# Single Substitutions in a 71-Residue Minibinder for a DUF47 Family Protein

The target is a DUF47 family protein from Thermoprotei; the sequence shown may be one domain of it.

Target sequence: MSNIAGFGTLEHNVAIALGIWEHLERMLGELYDRLSRVVFTPEKILLKYMSEMCERHAEYIARLYYEYEALEKRLSTEELREIDKASRKVLKDMEEVYLRARNLLDPLELALAIEEMEKMSDVVRDSYSILREHGDDEAWYIGKLIDMITSETRIRREILGEVVKRLGSR

Starting binder sequence: KKKIRKKRREFLKMKISLSQEISIAEYMLKSGGGFLSKEIRKALKKFLKFLQDILKKVSKEEKKFKKKAKK

Computed backbone of the complex, before any changes:
Amino acid sequence: MSNIAGFGTLEHNVAIALGIWEHLERMLGELYDRLSRVVFTPEKILLKYMSEMCERHAEYIARLYYEYEALEKRLSTEELREIDKASRKVLKDMEEVYLRARNLLDPLELALAIEEMEKMSDVVRDSYSILREHGDDEAWYIGKLIDMITSETRIRREILGEVVKRLGSR
Amino acid sequence: KKKIRKKRREFLKMKISLSQEISIAEYMLKSGGGFLSKEIRKALKKFLKFLQDILKKVSKEEKKFKKKAKK
Repeated sequence: MSNIAGFGTLEHNVAIALGIWEHLERMLGELYDRLSRVVFTPEKILLKYMSEMCERHAEYIARLYYEYEALEKRLSTEELREIDKASRKVLKDMEEVYLRARNLLDPLELALAIEEMEKMSDVVRDSYSILREHGDDEAWYIGKLIDMITSETRIRREILGEVVKRLGSR
Repeated sequence: KKKIRKKRREFLKMKISLSQEISIAEYMLKSGGGFLSKEIRKALKKFLKFLQDILKKVSKEEKKFKKKAKK
């Protein structure tokens, strides 16, 4: 929704890709929050923490919208098409999992669906590594923000793995 | 000149965001007490280390940038 004016055009491929990444974080944040409401401490506290992290990531990604033009000028037409195609496929796949996950009542099944969606974030994150490589001194902020989000996502996934393990042993 | 001001603001924004994330992680470790398993505490400590390392790198790059800006 955040890129509705440019959605569906190749001229805004980086902005569309950032919009998809932001949307993924918000969907994950919602699912982490939902899971937190049906489990007890300590898992409840960790899941709330991860939900809030997802929302902060969405805000950080939104800051990147102001810098996308600098990055688009440095990408080839082929790179732009690859980012657009990968982003649209990931959006379709993650919406399918999200719609299924919204109806799950069992905490373990919901946690596994969240884990599946987190694996999709790897695909998105890998696609955006191209953006980091084209950053320069003028786009320094973009690189550092992506580094921060990537580091936090890795740790979030480690914590989620432990939560899944604990829920599965009950 | 405009570029120098923009980059100074970017350093400030990154340091504020990293400091916020570090503070939240530290709060989780301190306040989680007996709620956190050994494995989750280890993951959070590893996460905190990553954030601190990024903040160190940002601070080092800021010093280098300030030297260049004086020239």

All structures and binding outcomes described here come from computation; none has been measured in a laboratory.

## 1. Lys46 to Tyr

The first substitution, made in the starting design, replaces Lys46 on the binder's second helix with Tyr. Predicted affinity is lower, so the starting design remains the best design so far. Lys46 has no lasting contact with the target, although its neighbor Phe47 rests against the target's Glu152 and Ile155. With Tyr46, the model no longer places the binder on the target with confidence, so no new contacts can be read. The old contacts do not explain the loss. One inference is that a bulky aromatic ring is harder to accommodate here than a flexible, charged lysine.

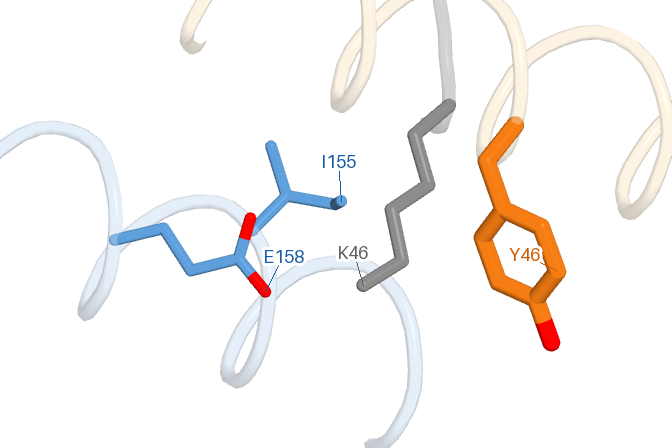
Close-up of Lys46 to Tyr, with the old side chain in gray, the new one in orange, and the target's Ile155 and Glu158 in blue. These views use one predicted model apiece and draw its polar contacts as dashes; some don't hold up in repeat predictions, and the text doesn't count them.

## 2. Phe50 to Gly

Step 2 takes Phe50, also on the second helix, and replaces it with Gly. The variant is a poorer predicted binder, and the best design so far is unchanged. In that design, the ring of Phe50 lies against the target's Ser151. Glycine has no side chain, so it cannot cover that surface, and the modelled complex loses its reliable placement. The likely reason is the loss of a large nonpolar group from the interface, since nothing takes its place.

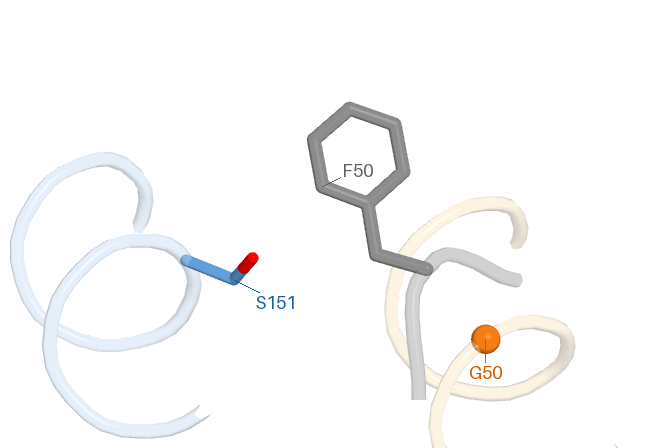
Close-up of Phe50 to Gly, with the target's Ser151 drawn.

## 3. Lys46 to Phe

This step returns to position 46, this time replacing Lys with Phe. The result is a predicted loss, and the substitution is not carried forward. As before, the lysine being replaced makes no lasting contact with the target, and the variant's modelled position is too uncertain to interpret. Phe differs from Tyr by lacking the hydroxyl group, so that group alone cannot account for the poor result with Tyr. What the two variants share is an aromatic ring and the absence of lysine's positive charge. Either could matter, and the contacts do not separate them.

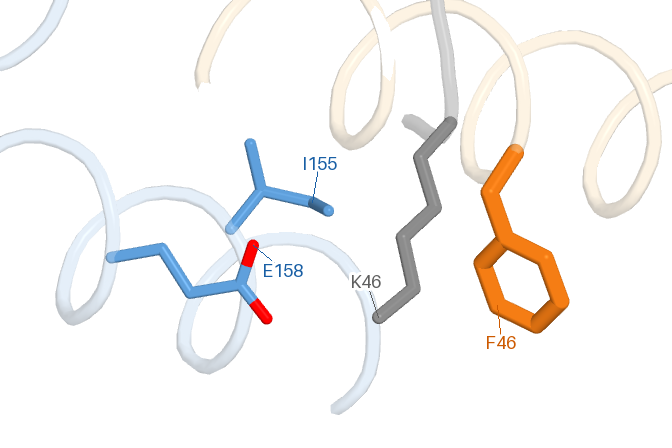
Close-up of Lys46 to Phe, with the target's Ile155 and Glu158 drawn.

## 4. Met14 to Val

Here Met14, on the binder's first helix, becomes Val. Predicted affinity is lower, and the best design so far keeps its methionine. Met14 is a busy contact residue: its side chain lies against the target's Trp140, Tyr141, Lys144, Leu145 and Met148. Valine is also nonpolar, but it is shorter, and with it the model gives no dependable arrangement of the two chains. Since the nonpolar character is kept, the loss probably reflects reduced size and reach.

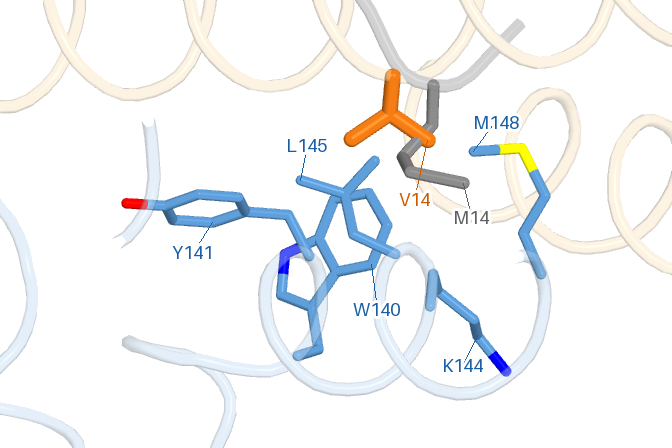
Close-up of Met14 to Val, with the target's Trp140, Tyr141, Lys144, Leu145 and Met148 drawn.

## 5. Lys6 to Tyr

Step 5 replaces Lys6, near the start of the first helix, with Tyr. This variant is a poorer predicted binder than the best design so far, which therefore stands. Lys6 forms a salt bridge with the target's Glu67, pairing a positive charge with a negative one. Tyrosine is normally uncharged and cannot form that salt bridge. The complex is no longer modelled with confidence, so any replacement contact is unknown. Loss of the charge pairing is a reasonable, though unproven, explanation.

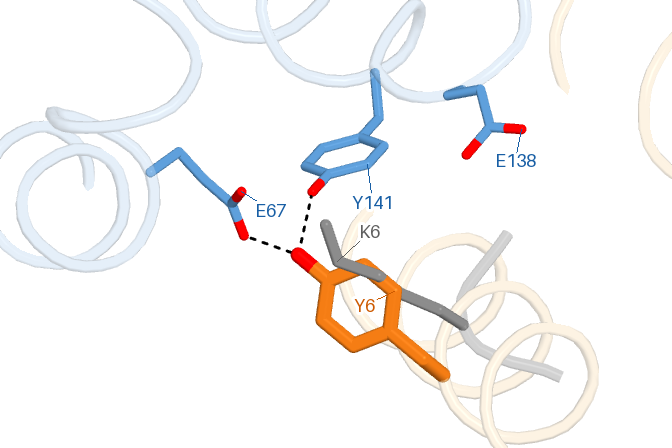
Close-up of Lys6 to Tyr, with the target's Glu67, Glu138 and Tyr141 drawn.

## 6. Glu61 to Arg

Glu61, toward the end of the second helix, is replaced with Arg. Predicted affinity is higher, and this variant becomes the best design so far. Glu61 has no lasting contact with the target. Arg61 forms a salt bridge with the target's Asp137 and lies against Trp140.

Other contacts shift as well. Binder residues Leu44 and Leu51 gain contact with the target's Ile155 and Met148, respectively, while Lys7 loses its contact with Trp140 and Leu18 its contact with Met148. Glu21 exchanges contact with Glu152 for contact with Met148. A plausible reason for the gain is charge: a negative side chain suits a site beside Asp137 poorly, and the substitution removes it.

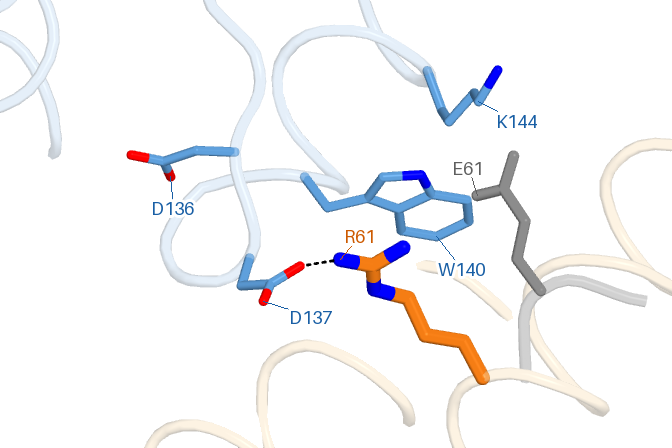
Close-up of Glu61 to Arg, with the target's Asp136, Asp137, Trp140 and Lys144 drawn.

## 7. Glu10 to Gln

Starting from the design with Arg61, this step changes Glu10 on the first helix to Gln. It brings a further predicted gain, and the new variant becomes the best design so far. Glu10 lies against the target's Tyr141 but also sits near Glu67, where two negative charges repel. Gln10 keeps the contact with Tyr141 and forms a hydrogen bond with Glu67. Elsewhere, Lys7 loses a hydrogen bond to the backbone of Asp137, and Glu21 loses contact with Met148. The improvement is consistent with relief of the charge repulsion, as glutamine is similar in size to glutamate but neutral.

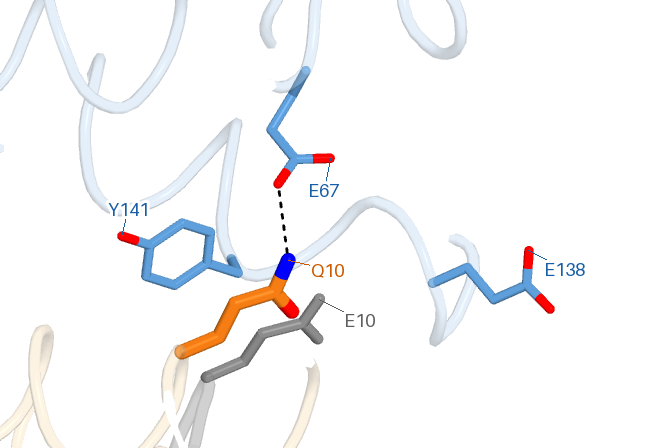
Close-up of Glu10 to Gln, with the target's Glu67, Glu138 and Tyr141 drawn.

## 8. Gln20 to His

In step 8, Gln20 on the first helix becomes His. Predicted affinity is essentially unchanged, and the best design so far is retained. Gln20 makes only slight contact with the target's Arg56 and Tyr60; His20 keeps a slight contact with Arg56 alone. A side chain so lightly engaged probably contributes little, which would fit the flat result.

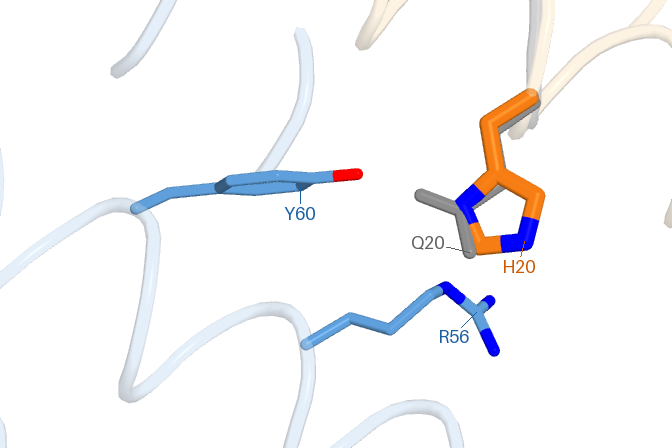
Close-up of Gln20 to His, with the target's Arg56 and Tyr60 drawn.

## 9. Ile40 to Arg

This substitution puts Arg in place of Ile40, near the start of the second helix. The predicted loss is large, and the best design so far keeps Ile40. That isoleucine rests against the target's Ile159 and Glu162. An arginine might be expected to pair with the glutamate, yet the model offers no trustworthy placement for the variant. The inference is that a nonpolar side chain beside Ile159 is worth more here than an added positive charge.

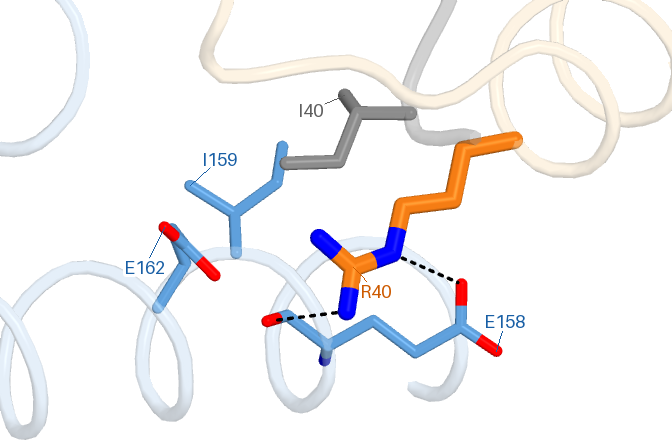
Close-up of Ile40 to Arg, with the target's Glu158, Ile159 and Glu162 drawn.

## 10. Leu18 to Lys

Leu18, on the first helix, is replaced with Lys. The variant is a far poorer predicted binder, so the best design so far does not change. Leu18 has only a faint contact with the target's Met148, and the variant's own pose is too uncertain to show what Lys18 does. So small a contact does not explain so large a loss. It may be that a charged side chain is poorly tolerated where a nonpolar one sat, but the contacts cannot confirm this.

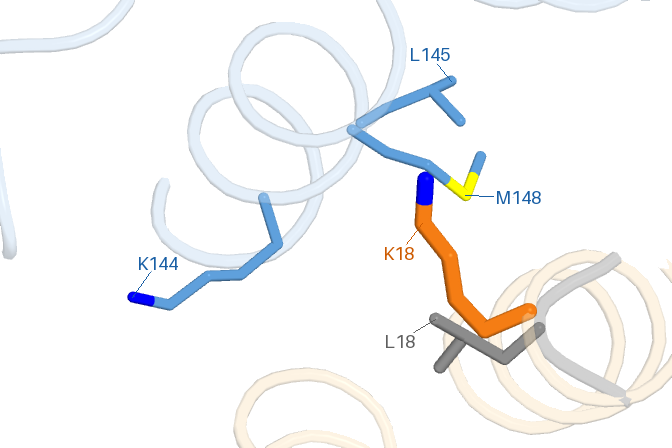
Lys18 in place of Leu18, with the variant laid onto the earlier design's pose and the target's Lys144, Leu145 and Met148 drawn.

## 11. Arg61 to Val

Step 11 revisits position 61, changing the Arg introduced earlier to Val. Predicted affinity is about the same, and Arg61 stays in the best design so far. Val61 gives up the salt bridge with the target's Asp137 and keeps only a light contact with Trp140. Lys6 also loses its salt bridge with Glu67, while Phe11 gains contact with Tyr141 and Glu21 with Met148.

Because a neutral side chain does about as well as a positive one, the salt bridge at 61 appears not to be essential. The earlier gain may owe more to removing glutamate's negative charge.

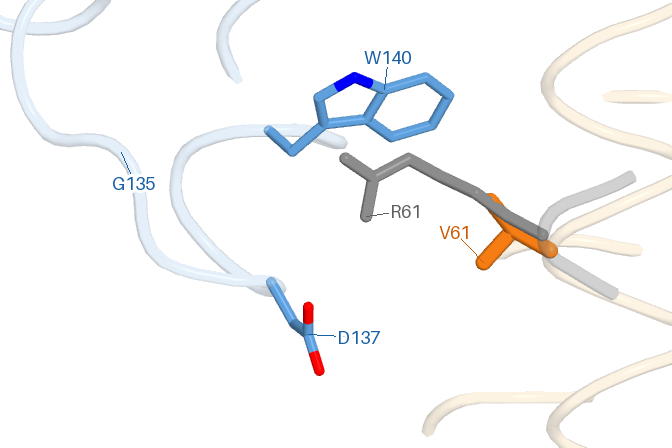
Close-up of Arg61 to Val, with the target's Gly135, Asp137 and Trp140 drawn.

## 12. Ile54 to Asn

Ile54, on the second helix, becomes Asn. The substitution leaves predicted affinity about level, and the best design so far keeps Ile54. The isoleucine lies against the target's Lys144. Asn54 preserves that contact and adds a hydrogen bond to the same lysine, while Phe50 gains contact with Met148. The new polar contact may simply offset the loss of nonpolar surface.

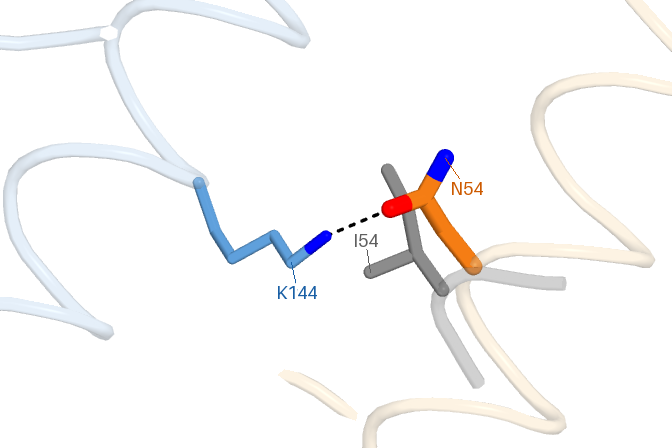
Close-up of Ile54 to Asn, with the target's Lys144 drawn.

## 13. Ala43 to Trp

Next, Ala43 on the second helix is replaced with Trp. Predicted affinity is much lower, and the best design so far is kept. Ala43 only grazes the target's Ile155 and Glu158. Trp43 makes a fuller contact, but with a different residue, Arg154. The added contact evidently does not compensate. A likely reason is size: tryptophan is far larger than alanine and may not fit where the two chains run close together.

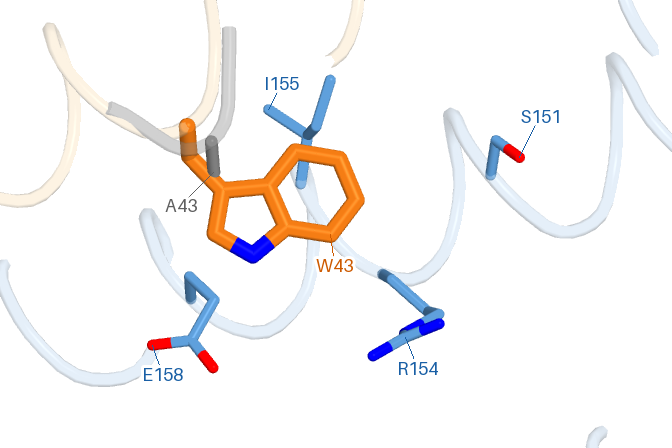
Close-up of Ala43 to Trp, with the target's Ser151, Arg154, Ile155 and Glu158 drawn.

## 14. Leu51 to Trp

Step 14 exchanges Leu51, on the second helix, for Trp. This too gives a large predicted loss, and Leu51 remains in the best design so far. The leucine sits against the target's Met148. Tryptophan can also make nonpolar contacts, but the model does not settle on a reliable complex with it. Excess bulk is the simplest inference.

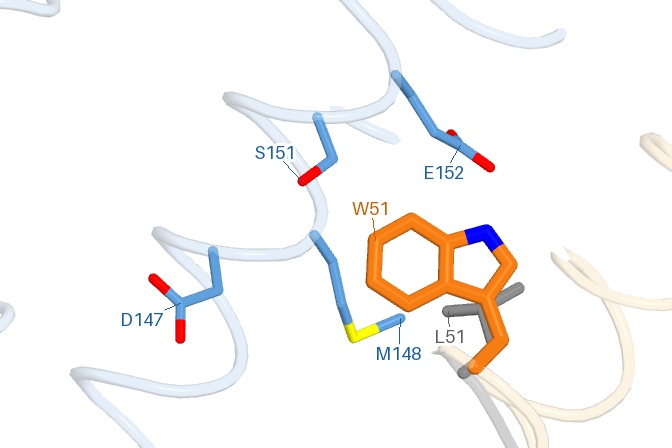
Close-up of Leu51 to Trp, with the target's Asp147, Met148, Ser151 and Glu152 drawn.

## 15. Gly32 to His

Gly32, at the end of the first helix, is replaced with His. The variant is a better predicted binder and becomes the best design so far. Glycine has no side chain to offer, and position 32 starts without a lasting contact with the target. His32 lies against the target's Ile45, and Leu36 gains contact with Ile159. The gain plausibly comes from the additional surface covered by the new side chain.

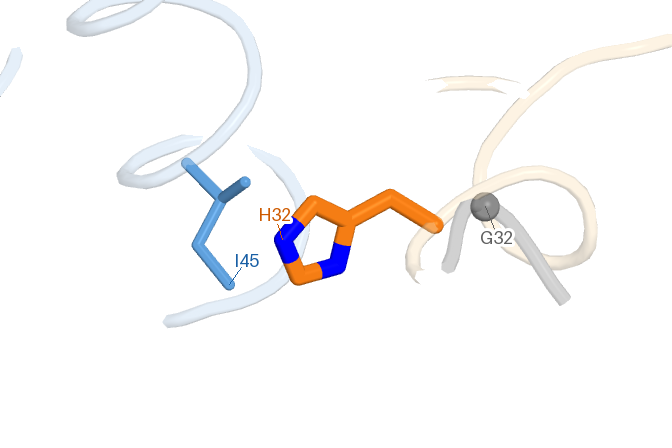
Close-up of Gly32 to His, with the target's Ile45 drawn.

## The best design overall

The best design overall is the one reached at step 15. It combines Glu61 to Arg, Glu10 to Gln and Gly32 to His, and its predicted affinity is far higher than that of the starting design. The complex is modelled with confidence.

Final binder sequence: KKKIRKKRRQFLKMKISLSQEISIAEYMLKSHGGFLSKEIRKALKKFLKFLQDILKKVSKREKKFKKKAKK

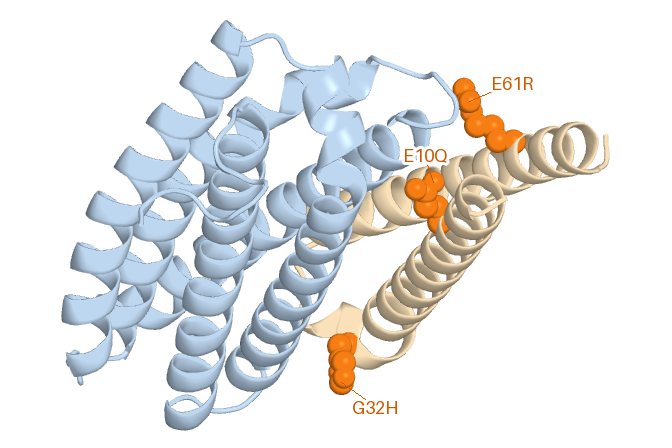
The whole final complex, with the target in pale blue, the binder in pale orange, and the side chains that differ from the starting design shown as orange spheres.

## What this target wants from a binder

The predictions favor two binder helices that present nonpolar side chains to the target, with charged and polar groups matched around them. On the first helix, Met14 meets Lys144 and Leu145, and shortening it to Val is unfavorable. On the second, Ile40 should stay nonpolar beside Ile159, Phe50 should keep its side chain near Ser151, and Leu51 suits Met148 better than Trp does. Phe35 and Phe47 also make broad contacts, with the stretch from Thr41 to Leu46 and with Ser151, Glu152 and Ile155, but neither was varied.

Charge matters most near the target's acidic residues. Neutral Gln10 is favored over Glu beside Glu67. At position 61, near Asp137, Arg and Val perform alike and Arg improves on Glu, so avoiding a negative charge seems more important than forming a salt bridge. Lys6 is preferred to Tyr opposite Glu67, although its salt bridge can disappear without a clear penalty, as it does with Val61. Glu21, also unvaried, pairs with Arg56.

Some positions are permissive: His does as well as Gln at 20, and Asn as well as Ile at 54. At position 32, a side chain that reaches Ile45 is better than none.

The predictions advise against Trp at 43 and 51, aromatic residues at 46, and Lys at 18, though the contacts leave the reasons at 46 and 18 open.